Q: A tryptophan stands out among the strand residues lining this site on the chromophore lyase CpcS/CpeS from Nostocales.

The target sequence is: MNIEEFFELSAGKWFAHRTYTDLISKTSEEGKSELIIKSLPIDHPGVIQVCQKYQFDPKQATCSAKLYWDDITKLNQKKTGSMIIVLIPSTESPLLGKFLHQIPESNVSLHLPGSYKIGEDEALTLYVRVGNTYLEERLWFASPNLRMRVSVAKNAGGVSYTSFTSEIRMSDVTTK

The starting binder, a 64-residue minibinder, is: MKYPHPILDFFDTILDAMYEYDVILTDEDVIEVGARVAASGKSFLEALEEAAAEVARKKKREAQ

Folding the sequences together gives this model.
Amino acid sequence: MNIEEFFELSAGKWFAHRTYTDLISKTSEEGKSELIIKSLPIDHPGVIQVCQKYQFDPKQATCSAKLYWDDITKLNQKKTGSMIIVLIPSTESPLLGKFLHQIPESNVSLHLPGSYKIGEDEALTLYVRVGNTYLEERLWFASPNLRMRVSVAKNAGGVSYTSFTSEIRMSDVTTK
Amino acid sequence: MKYPHPILDFFDTILDAMYEYDVILTDEDVIEVGARVAASGKSFLEALEEAAAEVARKKKREAQ
């Protein structure tokens, strides 16, 4: 599976259940969200704007998506948001590359791209290094309707934070 | 607040600090946040909130 196929399969509406643990404070919490992933054409104005802000040629992008989420963990404290993600493959291999991201609700664009890798196990790994803090997320499909995610934050002292998320594709919406 | 993935938790905390202190953080400022988190020894989310606030306050003082 290449990055384009991974994002094509990711498109749709998902129910996400996240369990996360802070390994320093030894606390554990849960979160629930609804996630909508929509593919964007690479000539979409939002994709072009993200590429321009990061100083990448939009023609280098291979695929893009817009993600919308609604955190439903607490009914009286819902949080919604969205982001655009753009995937830019390496010239050496389409299984490696950069990802660009933008939160549209913000007037400020940070120019710190992440990296991606598709492994031999067909899992997608996303990496962001900021200073000596490393953020890593590994995503794979257990089936076309079940996406799994393992996430870590780490530094030189090791892993300080981890999470597990199951993302279950929601059935056809009859109340739309 | 929690997003569907922790990379967004990091950057959302940075954006919250920019809003709270009415400052614009550069990529270099955000890298400093990451360095402070790594050096903290505190829980990840606590270290992140403190580091983002500290860097934003420093930026505000430099602007005055």

How are substitutions in the binder judged?

A: Each design is compared with the parent sequence, the best one so far. All structures and outcomes come from computational prediction, not measurement.

Q: Would Tyr3Gln+Leu15Pro bind more weakly than the parent sequence, or more strongly?

A: Far more weakly, by prediction. In the parent, loop residue Tyr3 rests against target Trp69, and Leu15 meets target Ile103 and Ser106. The variant cannot be placed reliably. Proline may disrupt helix 1, but losing the aromatic ring could also matter.

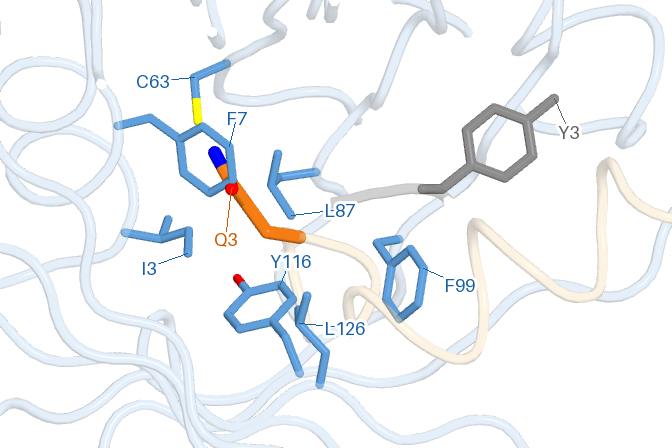
Tyr3Gln overlaid on the parent pose, with the old side chain gray, the new one orange, and target residues, including Leu87 and Phe99, blue. The close-ups each come from a single predicted structure, whose polar contacts are dashed; the description keeps to bonds found in a majority of the models.

Q: What does Phe10Glu+Ala38Gln do to the interaction?

A: It greatly loosens the predicted interaction, leaving no dependable pose. Phe10 normally covers target Val130 and Leu135, while Ala38 sits against target Asn132. A charge on that greasy patch could be responsible, as could crowding by glutamine.

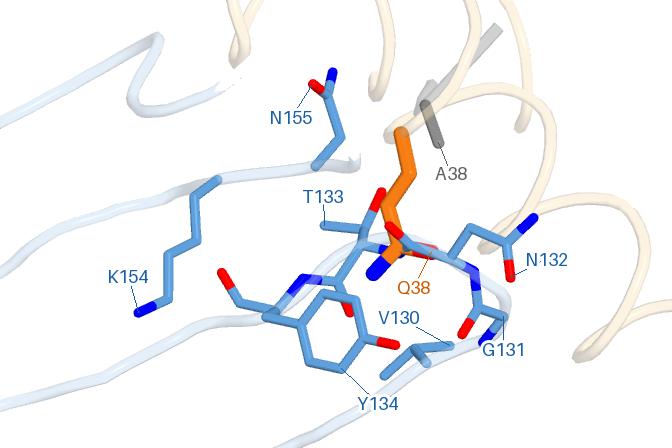
Ala38Gln overlaid on the parent pose, near target Asn132 and Asn155.

Q: If Pro6Leu is made, does binding suffer?

A: No, predicted binding improves greatly, and this becomes the parent sequence. Proline, at the start of helix 1, touches target Glu137, Ser151 and Tyr161. Leucine keeps these, reaches target Leu135, Val152 and Ala153, and hydrogen bonds through its backbone to target Glu137. It probably fills the hollow better while supplying the amide hydrogen that proline lacks.

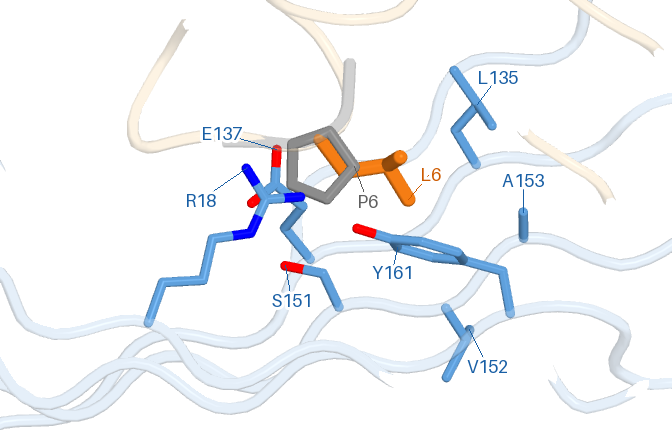
Pro6Leu among target Leu135, Glu137, Ala153 and Tyr161.

Q: Up, down or flat: how does Leu6Thr affect binding?

A: Sharply down, in the prediction. Threonine keeps the backbone bond to target Glu137 and hydrogen bonds to target Arg18, but of leucine's packing partners only target Tyr161 remains. Hydrogen bonding apparently cannot replace nonpolar bulk here.

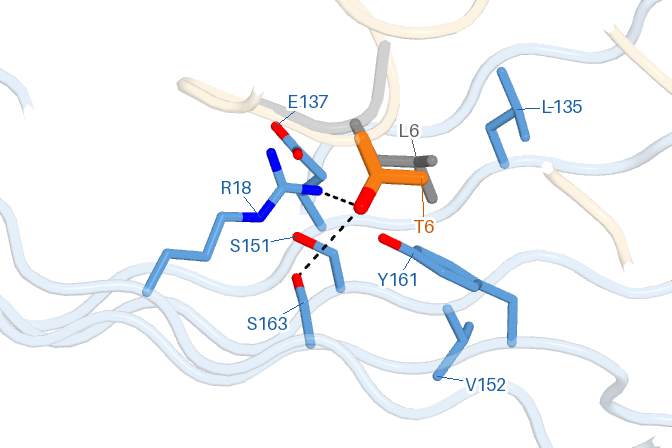
Leu6Thr beside target Arg18, Glu137 and Tyr161.

Q: Pro4Ile+Val30Leu would impair recognition of the target. True?

A: True, predicted recognition is severely impaired. The parent's Pro4 lies against target Trp69, and its Val30 against target Leu110 and Leu112. Both replacements are hydrophobic but larger. With no trustworthy pose, the contacts cannot explain the loss.

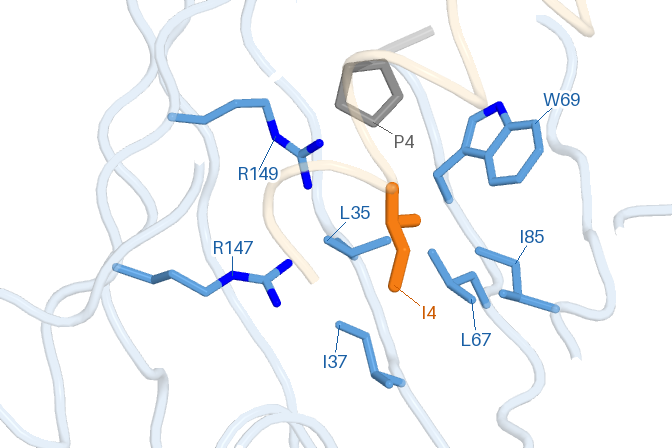
Pro4Ile overlaid on the parent pose, near target Leu67 and Trp69.

Q: How does Phe10Asp+Tyr19Asn affect recognition?

A: It is predicted to suffer badly, and the binder finds no settled position. Aspartate replaces the ring facing target Val130 and Leu135, while asparagine may be too short to keep Tyr19's hydrogen bond to the backbone of target Glu105. Either could contribute.

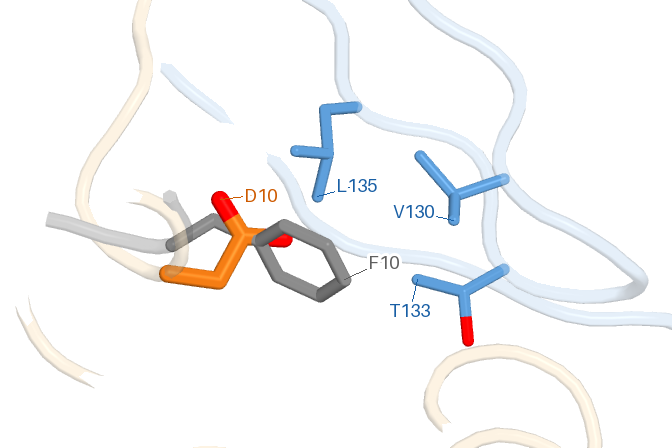
Phe10Asp overlaid on the parent pose, near target Val130, Thr133 and Leu135.

Q: Would Leu6Tyr+Asp27Asn bind more weakly or more strongly?

A: Much more weakly, the prediction says, with no convincing placement. Tyrosine may be too large for Leu6's hollow. Asparagine also removes the charge from Asp27, which hydrogen bonds to the backbone of target His111 in the parent.

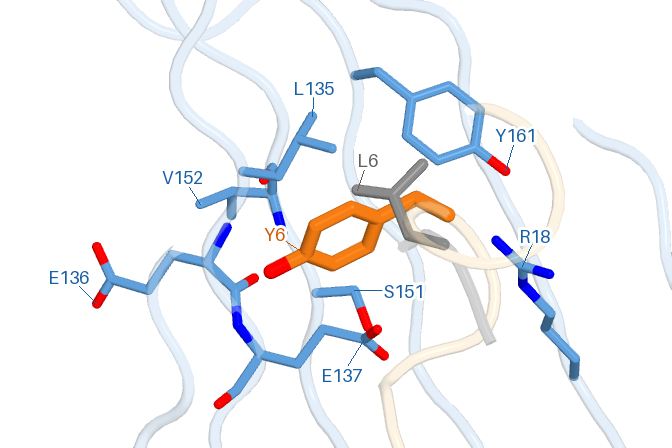
Leu6Tyr overlaid on the parent pose, among target Leu135, Glu137 and Tyr161.

Q: Say what Asp27Tyr+Ala35Gln does to the interaction.

A: It loosens the modelled interaction drastically, and the pose becomes uncertain. Both helix 2 positions grow: Asp27 lies along target Leu110, His111 and Leu112, and Ala35 just grazes the target loop around Gly131. Crowding at either is plausible.

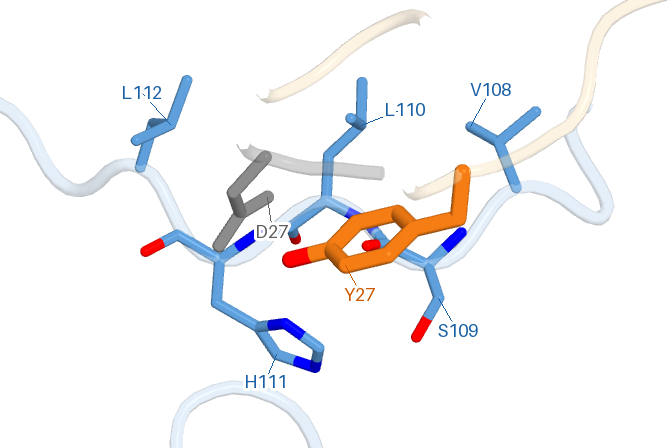
Asp27Tyr overlaid on the parent pose, beside target Leu110, His111 and Leu112.

Q: Would binding suffer with Leu6Asp+Asp27His?

A: Yes, predicted binding suffers heavily, again without a reliable pose. Aspartate would bring a negative charge into a largely nonpolar hollow beside target Glu137. Histidine may also forfeit the bond to target His111, so the blame cannot be assigned.

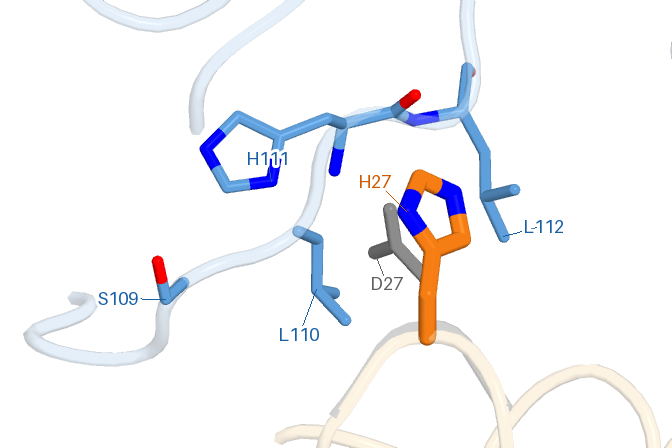
Asp27His overlaid on the parent pose, beside target His111 and Leu112.

Q: Up, down or flat for Leu15Asp+Lys42Gly?

A: Flat, as computed, so the parent sequence stays. Asp15 gives up leucine's contact with target Ile103 but hydrogen bonds to target Ser106 and still meets target Val108. Binder position 42 only brushes target Ile24 either way. Elsewhere, binder Asp9 loses its salt bridge to target Arg18.

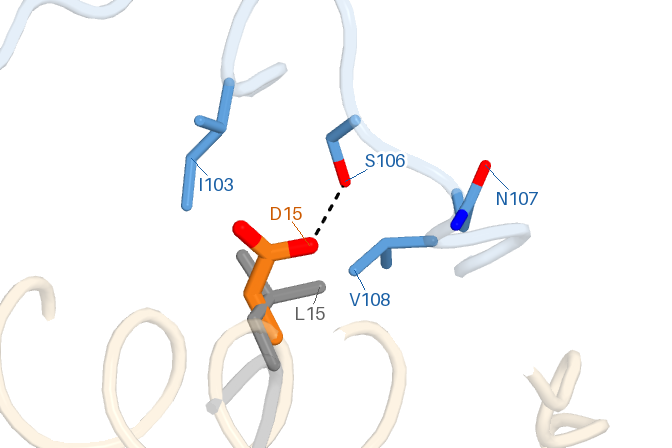
Leu15Asp near target Ile103, Ser106 and Val108.

Q: Leu15Asp+Met18Ala would impair recognition. True?

A: Not true; predicted recognition improves, and both substitutions are carried forward. Asp15 hydrogen bonds to target Ser106 and the backbone of target Asn107. Where Met18 leans on target Val108, Ala18 meets target Asn107, which also bonds to the backbone of binder Val23. Since Asp15 brings no gain when paired with Gly42, the smaller alanine may help this polar loop settle against the binder, though it is not tested alone.

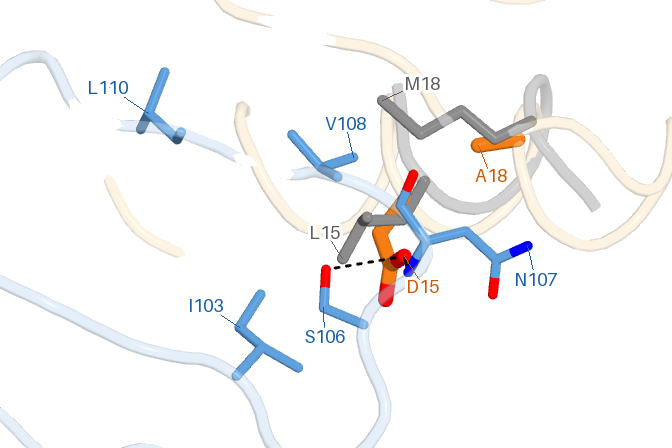
Leu15Asp+Met18Ala along target Ser106, Asn107 and Val108.

Q: Help me understand the effect of Phe44Ser on recognition.

A: Recognition is expected to suffer. Phe44, in helix 3, lies over target Leu135, Ala153 and Tyr161, and its backbone bonds to target Asp22. Serine holds no lasting contact, probably uncovering part of the hydrophobic patch shared with binder Leu6.

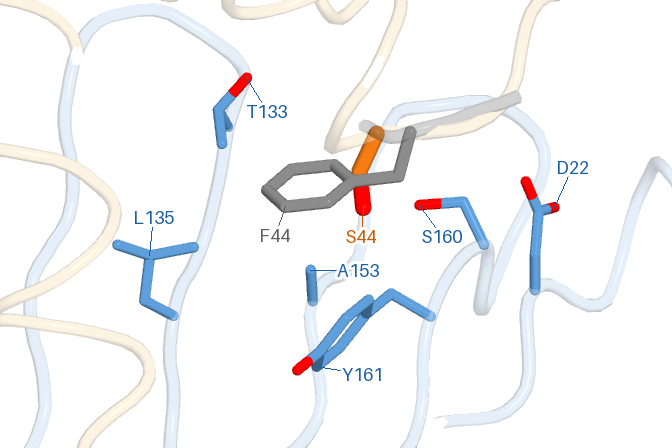
Phe44Ser near target Asp22, Leu135, Ala153 and Tyr161.

Q: Is Asp27Ala+Leu45Phe weaker than the parent sequence, or stronger?

A: Probably neither; predicted binding is roughly equal, and the parent stays. Alanine loses the bond to target His111, while Phe45 keeps leucine's contact with target Tyr161 but not Tyr20. New contacts, including binder Asp15's bond to the backbone of target Val108, may compensate. Asp27 appears dispensable in this setting.

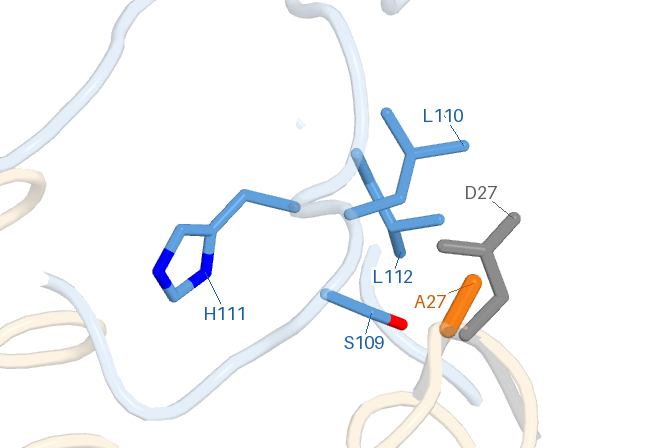
Asp27Ala beside target Ser109, Leu110, His111 and Leu112.

Q: What does Tyr3Trp+Ala35Asn do to the interaction?

A: It tightens the predicted interaction, and both substitutions join the parent sequence. Trp3 keeps tyrosine's contacts with target Arg18 and Trp69, and trades target Lys79 for Leu67, Ser82 and Met83. Asn35 hydrogen bonds to the backbone and side chain of target Asn132, in a loop that alanine hardly reaches. The broader ring, the polar bonds or both could explain the gain.

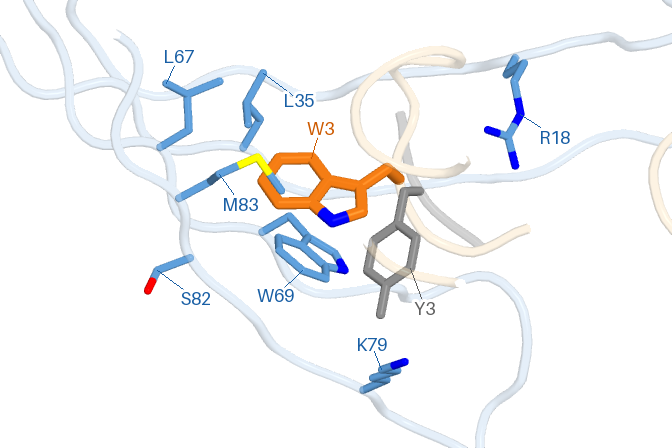
Tyr3Trp among target Leu67, Trp69, Ser82 and Met83.

Q: If Phe10Ile+Asp15Asn is made, does binding suffer?

A: Yes, modelled binding suffers. Ile10 still touches target Leu135 but loses Val130, and binder Leu6 slips off target Leu135. Asn15 keeps aspartate's hydrogen bonds but leaves target Ile103. Thinner packing is a plausible cause, although the lost charge cannot be excluded.

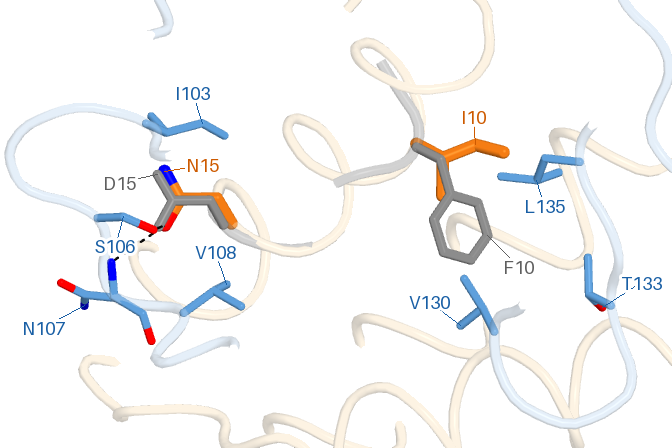
Phe10Ile+Asp15Asn with target Ser106, Asn107, Val130 and Leu135.

Q: Up, down or flat for Ile24His?

A: Flat in the prediction, so isoleucine stays. Histidine only skims target Asn107, against which isoleucine rests. Binder Leu25 gains contact with target Val108, while binder Trp3 loses target Leu67. This loop position seems to tolerate the exchange.

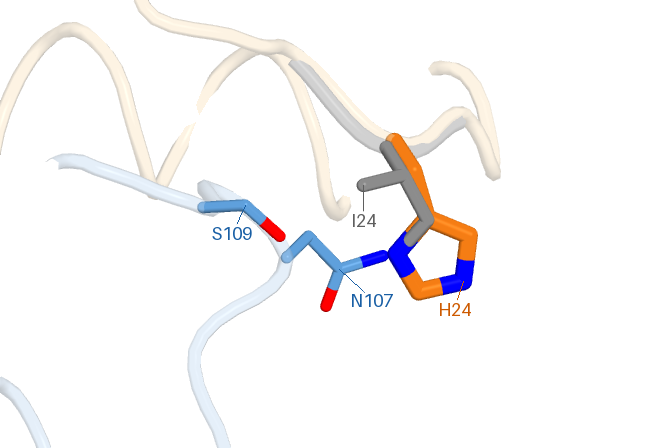
Ile24His near target Asn107 and Ser109.

Q: Which design comes out best overall?

A: The one carrying Tyr3Trp+Pro6Leu+Leu15Asp+Met18Ala+Ala35Asn. It is predicted to bind far better than the start, with a confidently modelled interface.

Its sequence is: MKWPHLILDFFDTIDDAAYEYDVILTDEDVIEVGNRVAASGKSFLEALEEAAAEVARKKKREAQ

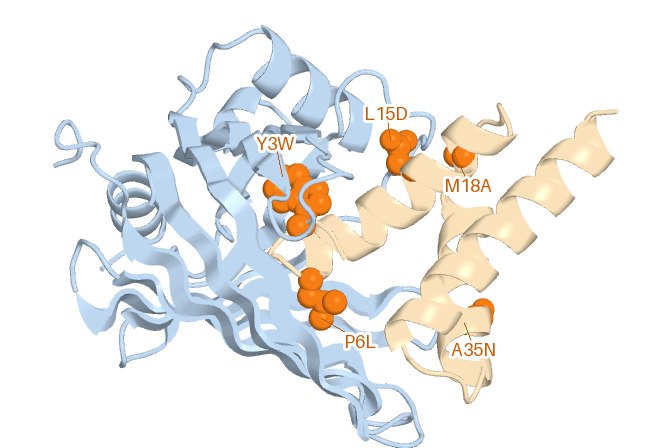
The final complex, with the target pale blue, the binder pale orange and side chains that differ from the start as orange spheres.

Q: What does this target want from a binder?

A: The predictions favor hydrophobic coverage of the target's strands, with hydrogen bonds to its loops. The clearest preferences are leucine at binder position 6, over proline or threonine, and phenylalanine at 44, over serine. Both cover target Leu135, Ala153 and Tyr161. Binder Ile7, Phe10 and Phe11 extend that nonpolar face, though positions 7 and 11 are never varied.

Other preferences come as pairs. Binder Asp15 with a small Ala18 suits the target loop around Asn107. Binder Trp3, against target Trp69, is favored together with Asn35, bonded to target Asn132.

The predictions argue against shrinking the hydrophobic anchors. On less direct evidence, from paired substitutions, they also disfavor acidic residues at binder positions 6 and 10, tyrosine at 6, proline in the middle of helix 1, and bulkier residues at 4, 27, 30 and 38.